A tryptophan on a loop marks one edge of this site on the THO complex subunit 6 homolog from Percomorphaceae, beside a largely hydrophobic strand surface and short helices. The starting design was a helical minibinder of 70 residues. All structures and binding outcomes here came from computational prediction, and none was measured experimentally.

Target: TDSRVFQSCARPQYGKWISCLTTDSDWMLCGGGPSLSLWHLRSLSPTSIFPLTGCQRQTSFYQDMILAVGEGPSVAHCLLGGEVKAQIPCTPQSLNTLQLNTNSAEHRMLTVGGSSNHIDVFTNLSYRAFSLSF

Starting binder: GLKEYIKKALEFLKMLEGVPDDEVKKQMMKNFMKIVMAEAKNDPDIDVERLERAFKIIWKLFFGEDLEDN

The predicted pose of the binder on its target:
């Protein structure tokens, strides 16, 4: 049971590697894929498993959601209970980085970048406000 | 904070990818965890118990087995 869960959260075709880890409070996200896992630090079993289709390269907590980027061209929006709520398309075909400005809710901004010379900027997580080229 | 120690752990795990022997990987990870835990005990911003629990989860995910005491 646990070994089947861990195999879905690792990348067996590349070994049992972990490609991203993120913590907030008593919670930890582990990505590497194809499944992303959410853990409470008092538990040795995952609280939620998110069946994403590609290796995650970075994850972040945001309010009552989880954001994840990786091998695909989309930011995954996941609910803490296990549902992948949405996958929002971005300009790069593969995403390496996401950055949230968390100074206040009124000035929150999501920036993502990856395998192109574009950086996508979201001022509303459901809608890309603009894309920067470099 | 806990994030900085977890970032160090992730970087260390990526280095382990180049190590061919799983028993060597495990010993290297145990040594890393001992060093980091000793460092964390002197850090007033870190909850050592949370860090230890995070390491147990990381070990389980990386090696597919529970971390035993030693």
């Amino acid at each position: 049971t646990d070994s089947r869960v861990f195999q879905s959260c690792a990348r067996p075709q590349y070994g049992k590697w972990i490609s991203c880890l993120t913590t907030d409070s008593d919670w930890m996200l582990c990505g590497g894929g194809p499944s992303l896992s959410l853990w409470h630090l008092r538990s040795l079993s995952p609280t939620s498993i998110f069946p994403l289709t590609g290796c995650q390269r970075q994850t972040s907590f945001y309010q009552d959601m989880i954001l994840a980027v990786g091998e695909g061209p989309s930011v995954a929006h996941c609910l803490l209970g296990g549902e992948v709520k949405a996958q929002i398309p971005c300009t790069p075909q593969s995403l390496n980085t996401l950055q949230l400005n968390t100074n206040s809710a009124e000035h929150r901004m999501l920036t993502v970048g990856g395998s192109s010379n574009h950086i996508d900027v979201f001022t509303n997580l459901s809608y890309r406000a603009f894309s920067l080229s470099f | 904070g806990l994030k900085e120690y977890i970032k160090k752990a992730l970087e260390f795990l990526k280095m382990l990818e180049g190590v061919p022997d799983d028993e060597v990987k495990k010993q290297m990870m145990k040594n890393f965890m001992k060093i980091v835990m000793a460092e964390a005990k002197n850090d007033p911003d870190i909850d050592v118990e949370r860090l230890e629990r995070a390491f147990k989860i990381i070990w389980k995910l990386f090696f597919g087995e529970d971390l035993e005491d030693n």

The binder's first helix lay along target residues Trp17 to Thr23, while its third reached Phe6, Met28, Trp39 and Leu41. Each trial mutated the best design so far, called the parent sequence.

## Trial 1: K60E

K60E caused a large predicted loss and was dropped. Lys60, in the binder's third helix, had formed a salt bridge with target Asp2 and rested against Phe6. The variant could not be placed reliably, possibly because glutamate replaced that attraction with repulsion.

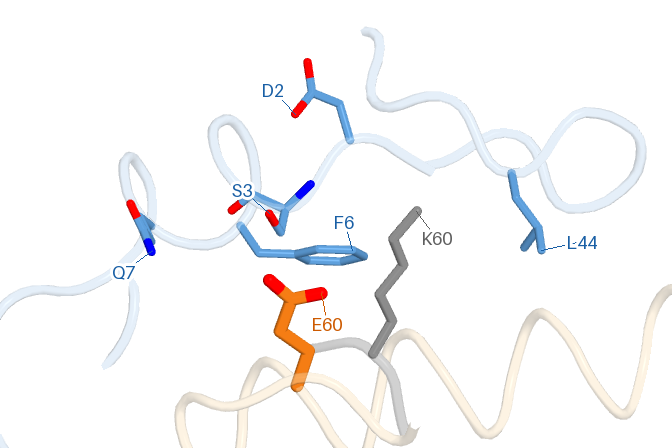
K60E near target Asp2 and Phe6, with the old side chain gray, the new one orange and target residues blue, as in all close-ups. Throughout, dashed lines are the polar contacts of just the one model drawn; some don't hold up in repeat predictions, and the text doesn't count them.

## Trial 2: E17Q+R50L+F62Q

E17Q+R50L+F62Q was predicted to be advantageous and became the parent sequence. Binder Gln17, in the first helix, kept its contact with target Trp17. In the third, Leu50 gave up arginine's salt bridge to target Asp26 but lay against Leu41 and Arg42. Binder Gln62 preserved phenylalanine's contacts with target Trp17 and Ile18 and added hydrogen bonds to the backbone of Lys16 and Ile18. An amide suits exposed loop backbone, though no single mutation could be credited.

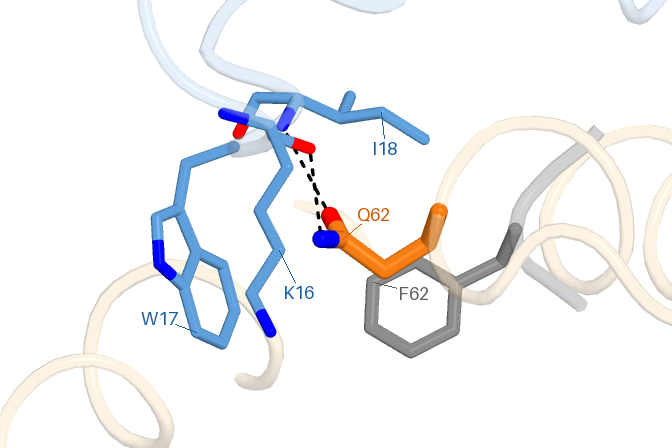
F62Q with target Lys16, Trp17 and Ile18.

## Trial 3: K60E

On the new parent sequence, K60E was predicted to be tolerated, but was not kept. Binder Lys60 had been hydrogen-bonding to target Ser3 rather than pairing with Asp2, and glutamate touched Thr1 while retaining Phe6. With no salt bridge to lose, the same mutation apparently cost less.

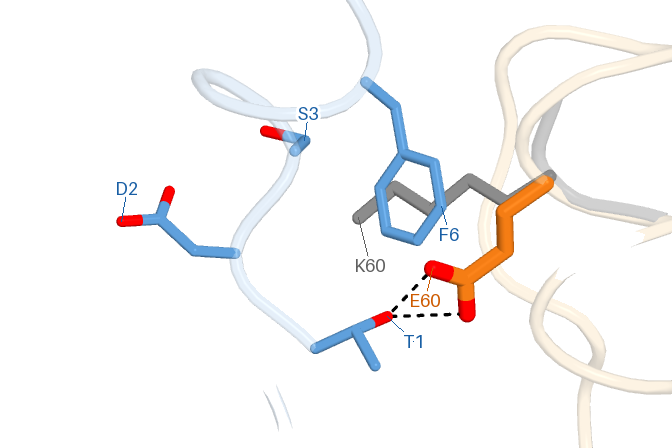
K60E with target Thr1, Asp2, Ser3 and Phe6.

## Trial 4: I58Y

The modelled interaction got weaker with I58Y, which was rejected. Ile58, in the binder's third helix, had sat against target Leu21 and Met28, whereas tyrosine reached only Ile18. The ring was probably too bulky for the original space.

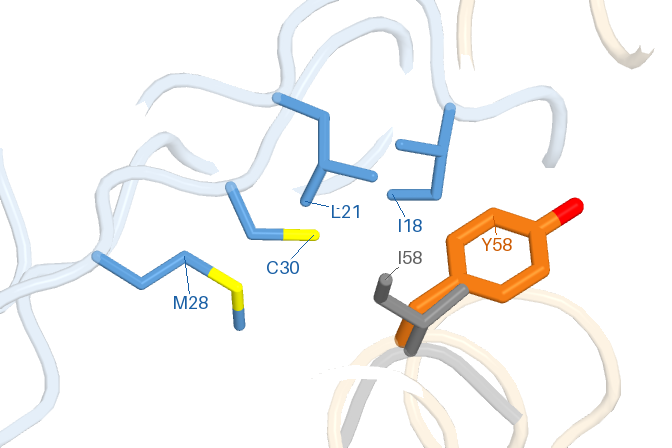
I58Y among target Ile18, Leu21, Met28 and Cys30.

## Trial 5: A54I+I57F+Q62M

A54I+I57F+Q62M was predicted to be severely damaging and was discarded. Binder Ala54 had touched target Met28 and Leu41, and binder Ile57 had touched Phe6, Met28 and Trp39. No dependable complex emerged. Crowding there was plausible, as was the loss of binder Gln62's hydrogen bonds.

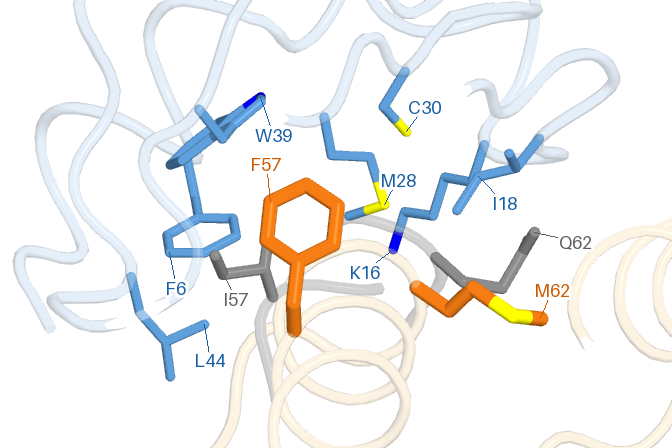
I57F and Q62M near target Lys16, Ile18, Met28 and Trp39.

## Trial 6: K3Q

K3Q left predicted binding essentially unchanged and was not adopted. Lys3, in the binder's first helix, had only grazed target Thr23. Glutamine hydrogen-bonded to its side chain and backbone, but such peripheral bonds may do little more than replace bonds to water.

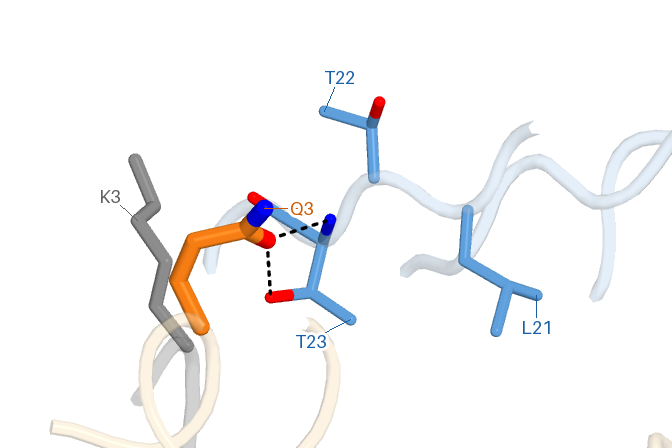
K3Q beside target Leu21, Thr22 and Thr23.

## Trial 7: L50M+I58R+Q62M

A large predicted loss ruled out L50M+I58R+Q62M. The variant had no convincing placement on the target. Arginine brought a long, charged side chain where binder Ile58 had met hydrophobic target Leu21 and Met28, a likely mismatch. However, the methionines also replaced binder Leu50, next to target Leu41, and the hydrogen-bonding Gln62.

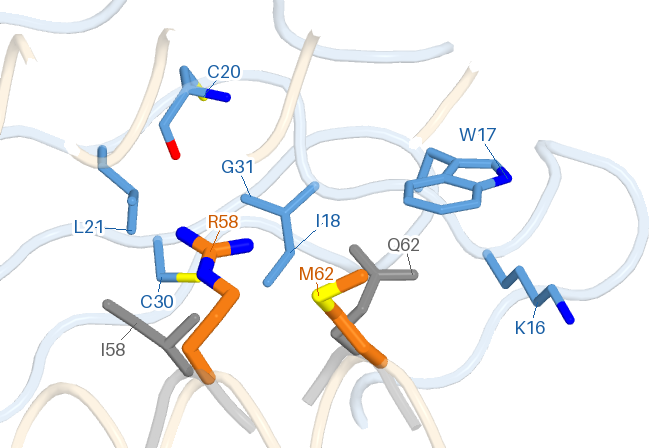
I58R and Q62M, overlaid on the parent sequence's pose, near target Trp17, Ile18, Leu21 and Cys30.

## Trial 8: L61Q

L61Q was predicted to be harmful, so leucine stayed. Leu61, in the binder's third helix, had contacted target Phe6, Cys9 and Cys30. Glutamine kept Cys30 and reached Trp39 but lost the others, suggesting that a polar amide fitted this nonpolar patch poorly.

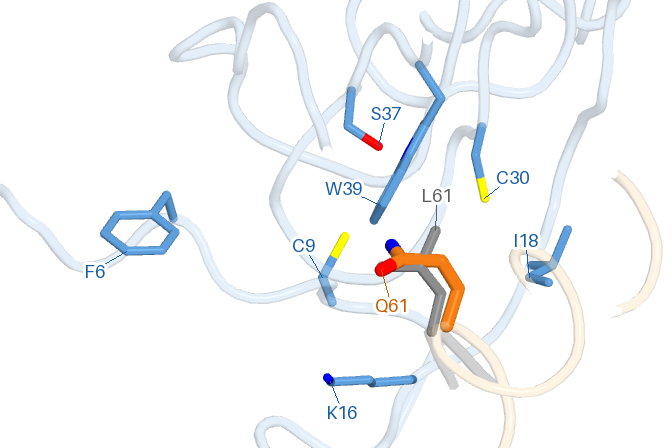
L61Q among target Phe6, Cys9, Cys30 and Trp39.

## Trial 9: I57G

I57G made the modelled interaction much weaker and was abandoned. Binder Ile57 had bridged target Phe6, Met28 and Trp39, and without it the binder's position became uncertain. Glycine removed that hydrophobic surface and may also have loosened the helix.

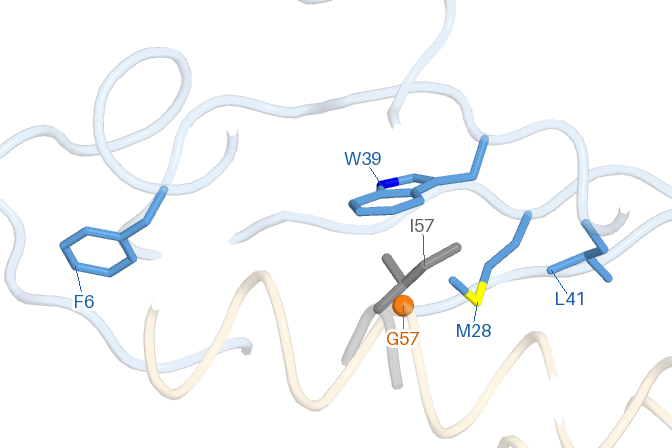
I57G with target Phe6, Met28, Trp39 and Leu41.

## Trial 10: Q17E+R53E+Q62F

Q17E+R53E+Q62F brought a large predicted loss and went no further. It restored two starting residues facing the target's Trp17 loop and reversed the charge of binder Arg53, which had hydrogen-bonded to the backbone of target Leu41 and Arg42. Neither glutamate nor phenylalanine could donate the bonds that binder Arg53 and Gln62 had offered. That might explain the lack of a reliable pose, though the effects were not separated.

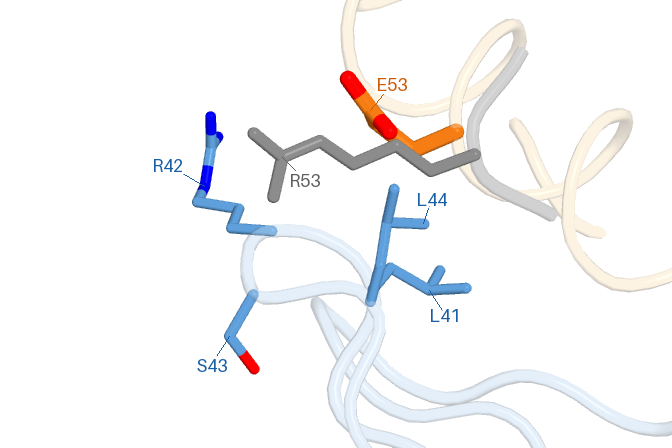
R53E beside target Leu41, Arg42, Ser43 and Leu44.

## Trial 11: I58V

I58V was predicted to be harmless, though isoleucine was retained. Binder Val58 maintained the contacts with target Leu21 and Met28. Considered alongside tyrosine, this suggested a space suited to compact aliphatic side chains.

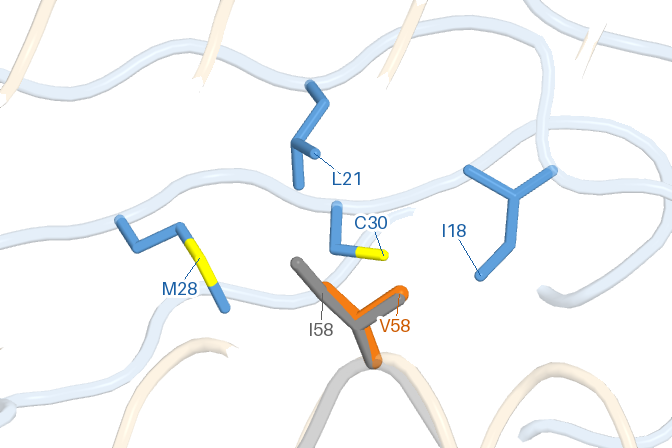
I58V among target Ile18, Leu21, Met28 and Cys30.

## Trial 12: L10V+L16G+I57Y

L10V+L16G+I57Y was predicted to be highly damaging and was set aside. In the binder's first helix, Leu10 had covered target Ser19, Cys20 and Leu21, and Leu16 had touched Trp17. Both shrank while binder position 57, facing target Met28 and Trp39, grew. Lost packing or crowding could each explain why no trustworthy complex resulted.

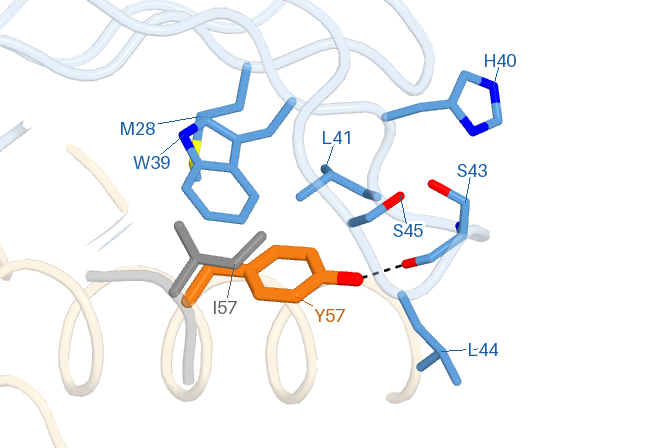
I57Y near target Met28, Trp39, Leu41 and Leu44.

## Trial 13: V24E

V24E gave a predicted gain and was carried into the parent sequence. Neither valine nor glutamate at this position in the binder's second helix made lasting contact with the target, so the contacts did not explain the result.

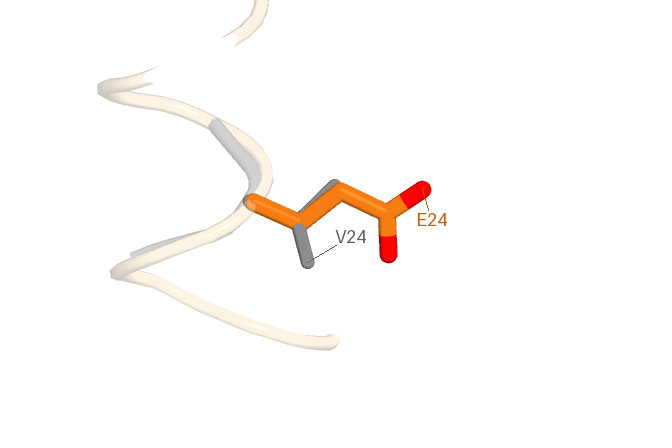
V24E, with no target residue near enough to draw.

## Trial 14: I6Y

With I6Y the modelled interaction got weaker, and the mutation was rejected. Ile6, in the binder's first helix, had touched target Leu21 and Thr23. Tyrosine also reached Thr22 and Met28, but binder Gln62 lost its bond to the target Lys16 backbone. The larger ring may have shifted the binder, offsetting its wider contact.

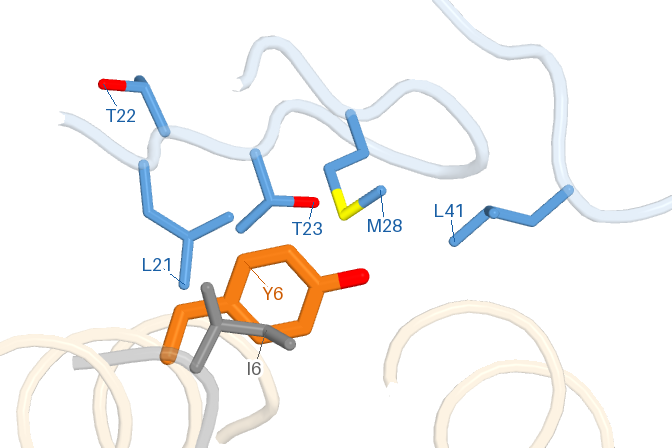
I6Y with target Leu21, Thr22, Thr23 and Met28.

## Trial 15: K60F

K60F was predicted to be helpful and entered the parent sequence. Binder Phe60 surrendered the hydrogen bond to target Ser3 but spread across Thr1, Asp2, Val5, Phe6 and Trp39. Its ring probably covered this partly aromatic surface better than lysine could. Elsewhere, binder Glu49 gained a salt bridge with target Arg42, and binder Lys56 reached Leu44.

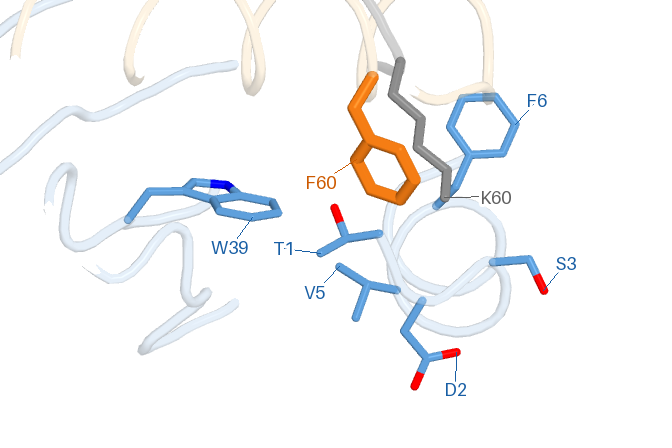
K60F with target Thr1, Asp2, Val5, Phe6 and Trp39.

## Trial 16: A38E

A38E made no appreciable predicted difference and was left out. Neither side chain at this position in the binder's second helix engaged the target steadily, so adding glutamate away from the interface was no general recipe.

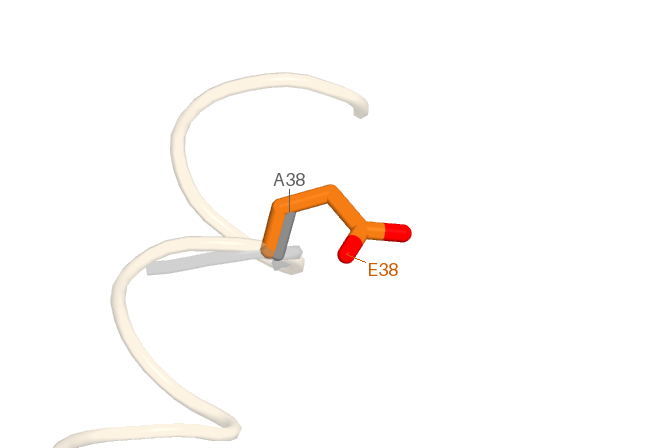
A38E, with no target residue within drawing range.

## Trial 17: F60E

F60E produced a predicted loss, and phenylalanine stayed. Binder Glu60 hydrogen-bonded to target Thr1 and still touched Phe6, but lost Asp2, Val5 and Trp39. The polar bond apparently could not replace the ring's broad coverage.

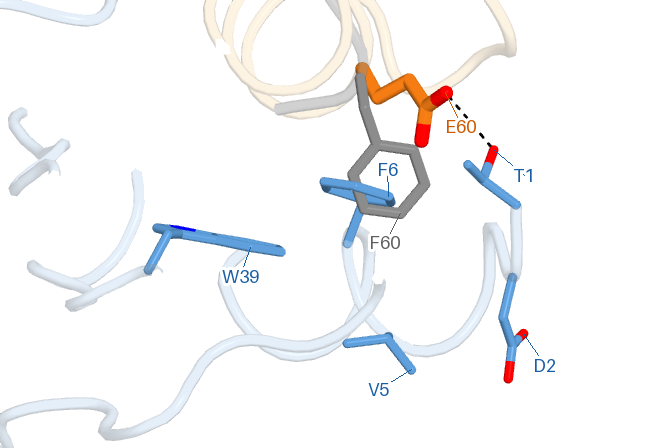
F60E with target Thr1, Asp2, Val5, Phe6 and Trp39.

## Trial 18: E49D

E49D was predicted to be tolerated but was not taken forward. Glu49, in the binder's third helix, had formed a salt bridge with target Arg42, which the shorter aspartate scarcely reached. That bridge therefore seemed to contribute little.

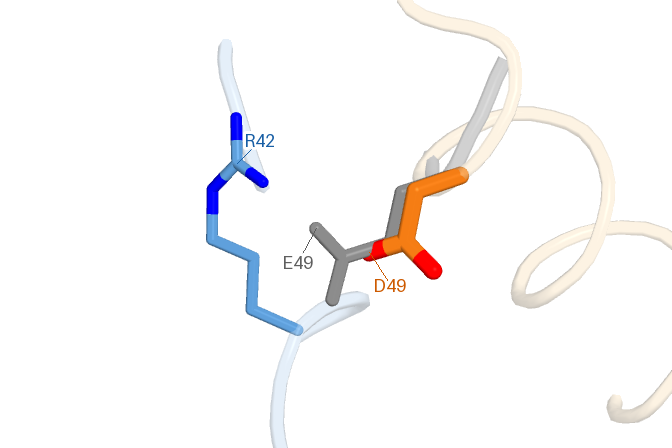
E49D beside target Arg42.

## The final design and the target's preferences

The best design carried E17Q+V24E+R50L+K60F+F62Q. Its predicted binding was far better than the starting design's, with a confidently modelled interface.

Final binder: GLKEYIKKALEFLKMLQGVPDDEEKKQMMKNFMKIVMAEAKNDPDIDVELLERAFKIIWFLQFGEDLEDN

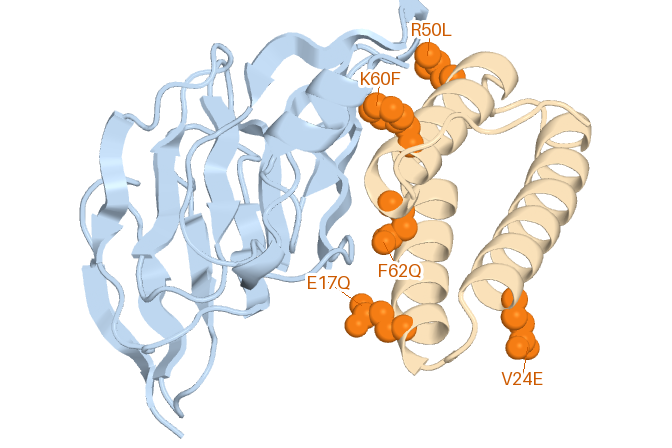
The final complex, with the target pale blue, the binder pale orange and the side chains that differ from the start as orange spheres.

The predictions favored a hydrophobic face on the binder's third helix: isoleucine at 57 against target Met28 and Trp39, isoleucine or valine at 58 against Leu21 and Met28, phenylalanine at 60 over Val5, Phe6 and Trp39, and leucine at 61 against Cys9 and Cys30. The binder's first helix added Ile6, Leu10, Leu13 and Leu16 along the target's Trp17 to Thr23 stretch, although only position 6 was tested alone.

At the edges, the favored design bonded to target backbone through binder Gln62, at Lys16 and Ile18, and binder Arg53, at Arg42. Evidence for these, and for binder Gln17 and Leu50, came only from combined mutations. Binder Glu24 was favored for reasons that remained unclear.

The predictions argued against tyrosine at binder positions 6 or 58, glycine at 57, glutamine at 61 and glutamate in place of Phe60. They were largely indifferent to the peripheral polar contacts at binder positions 3 and 49, favoring well-fitted hydrophobic side chains over simply making more contacts.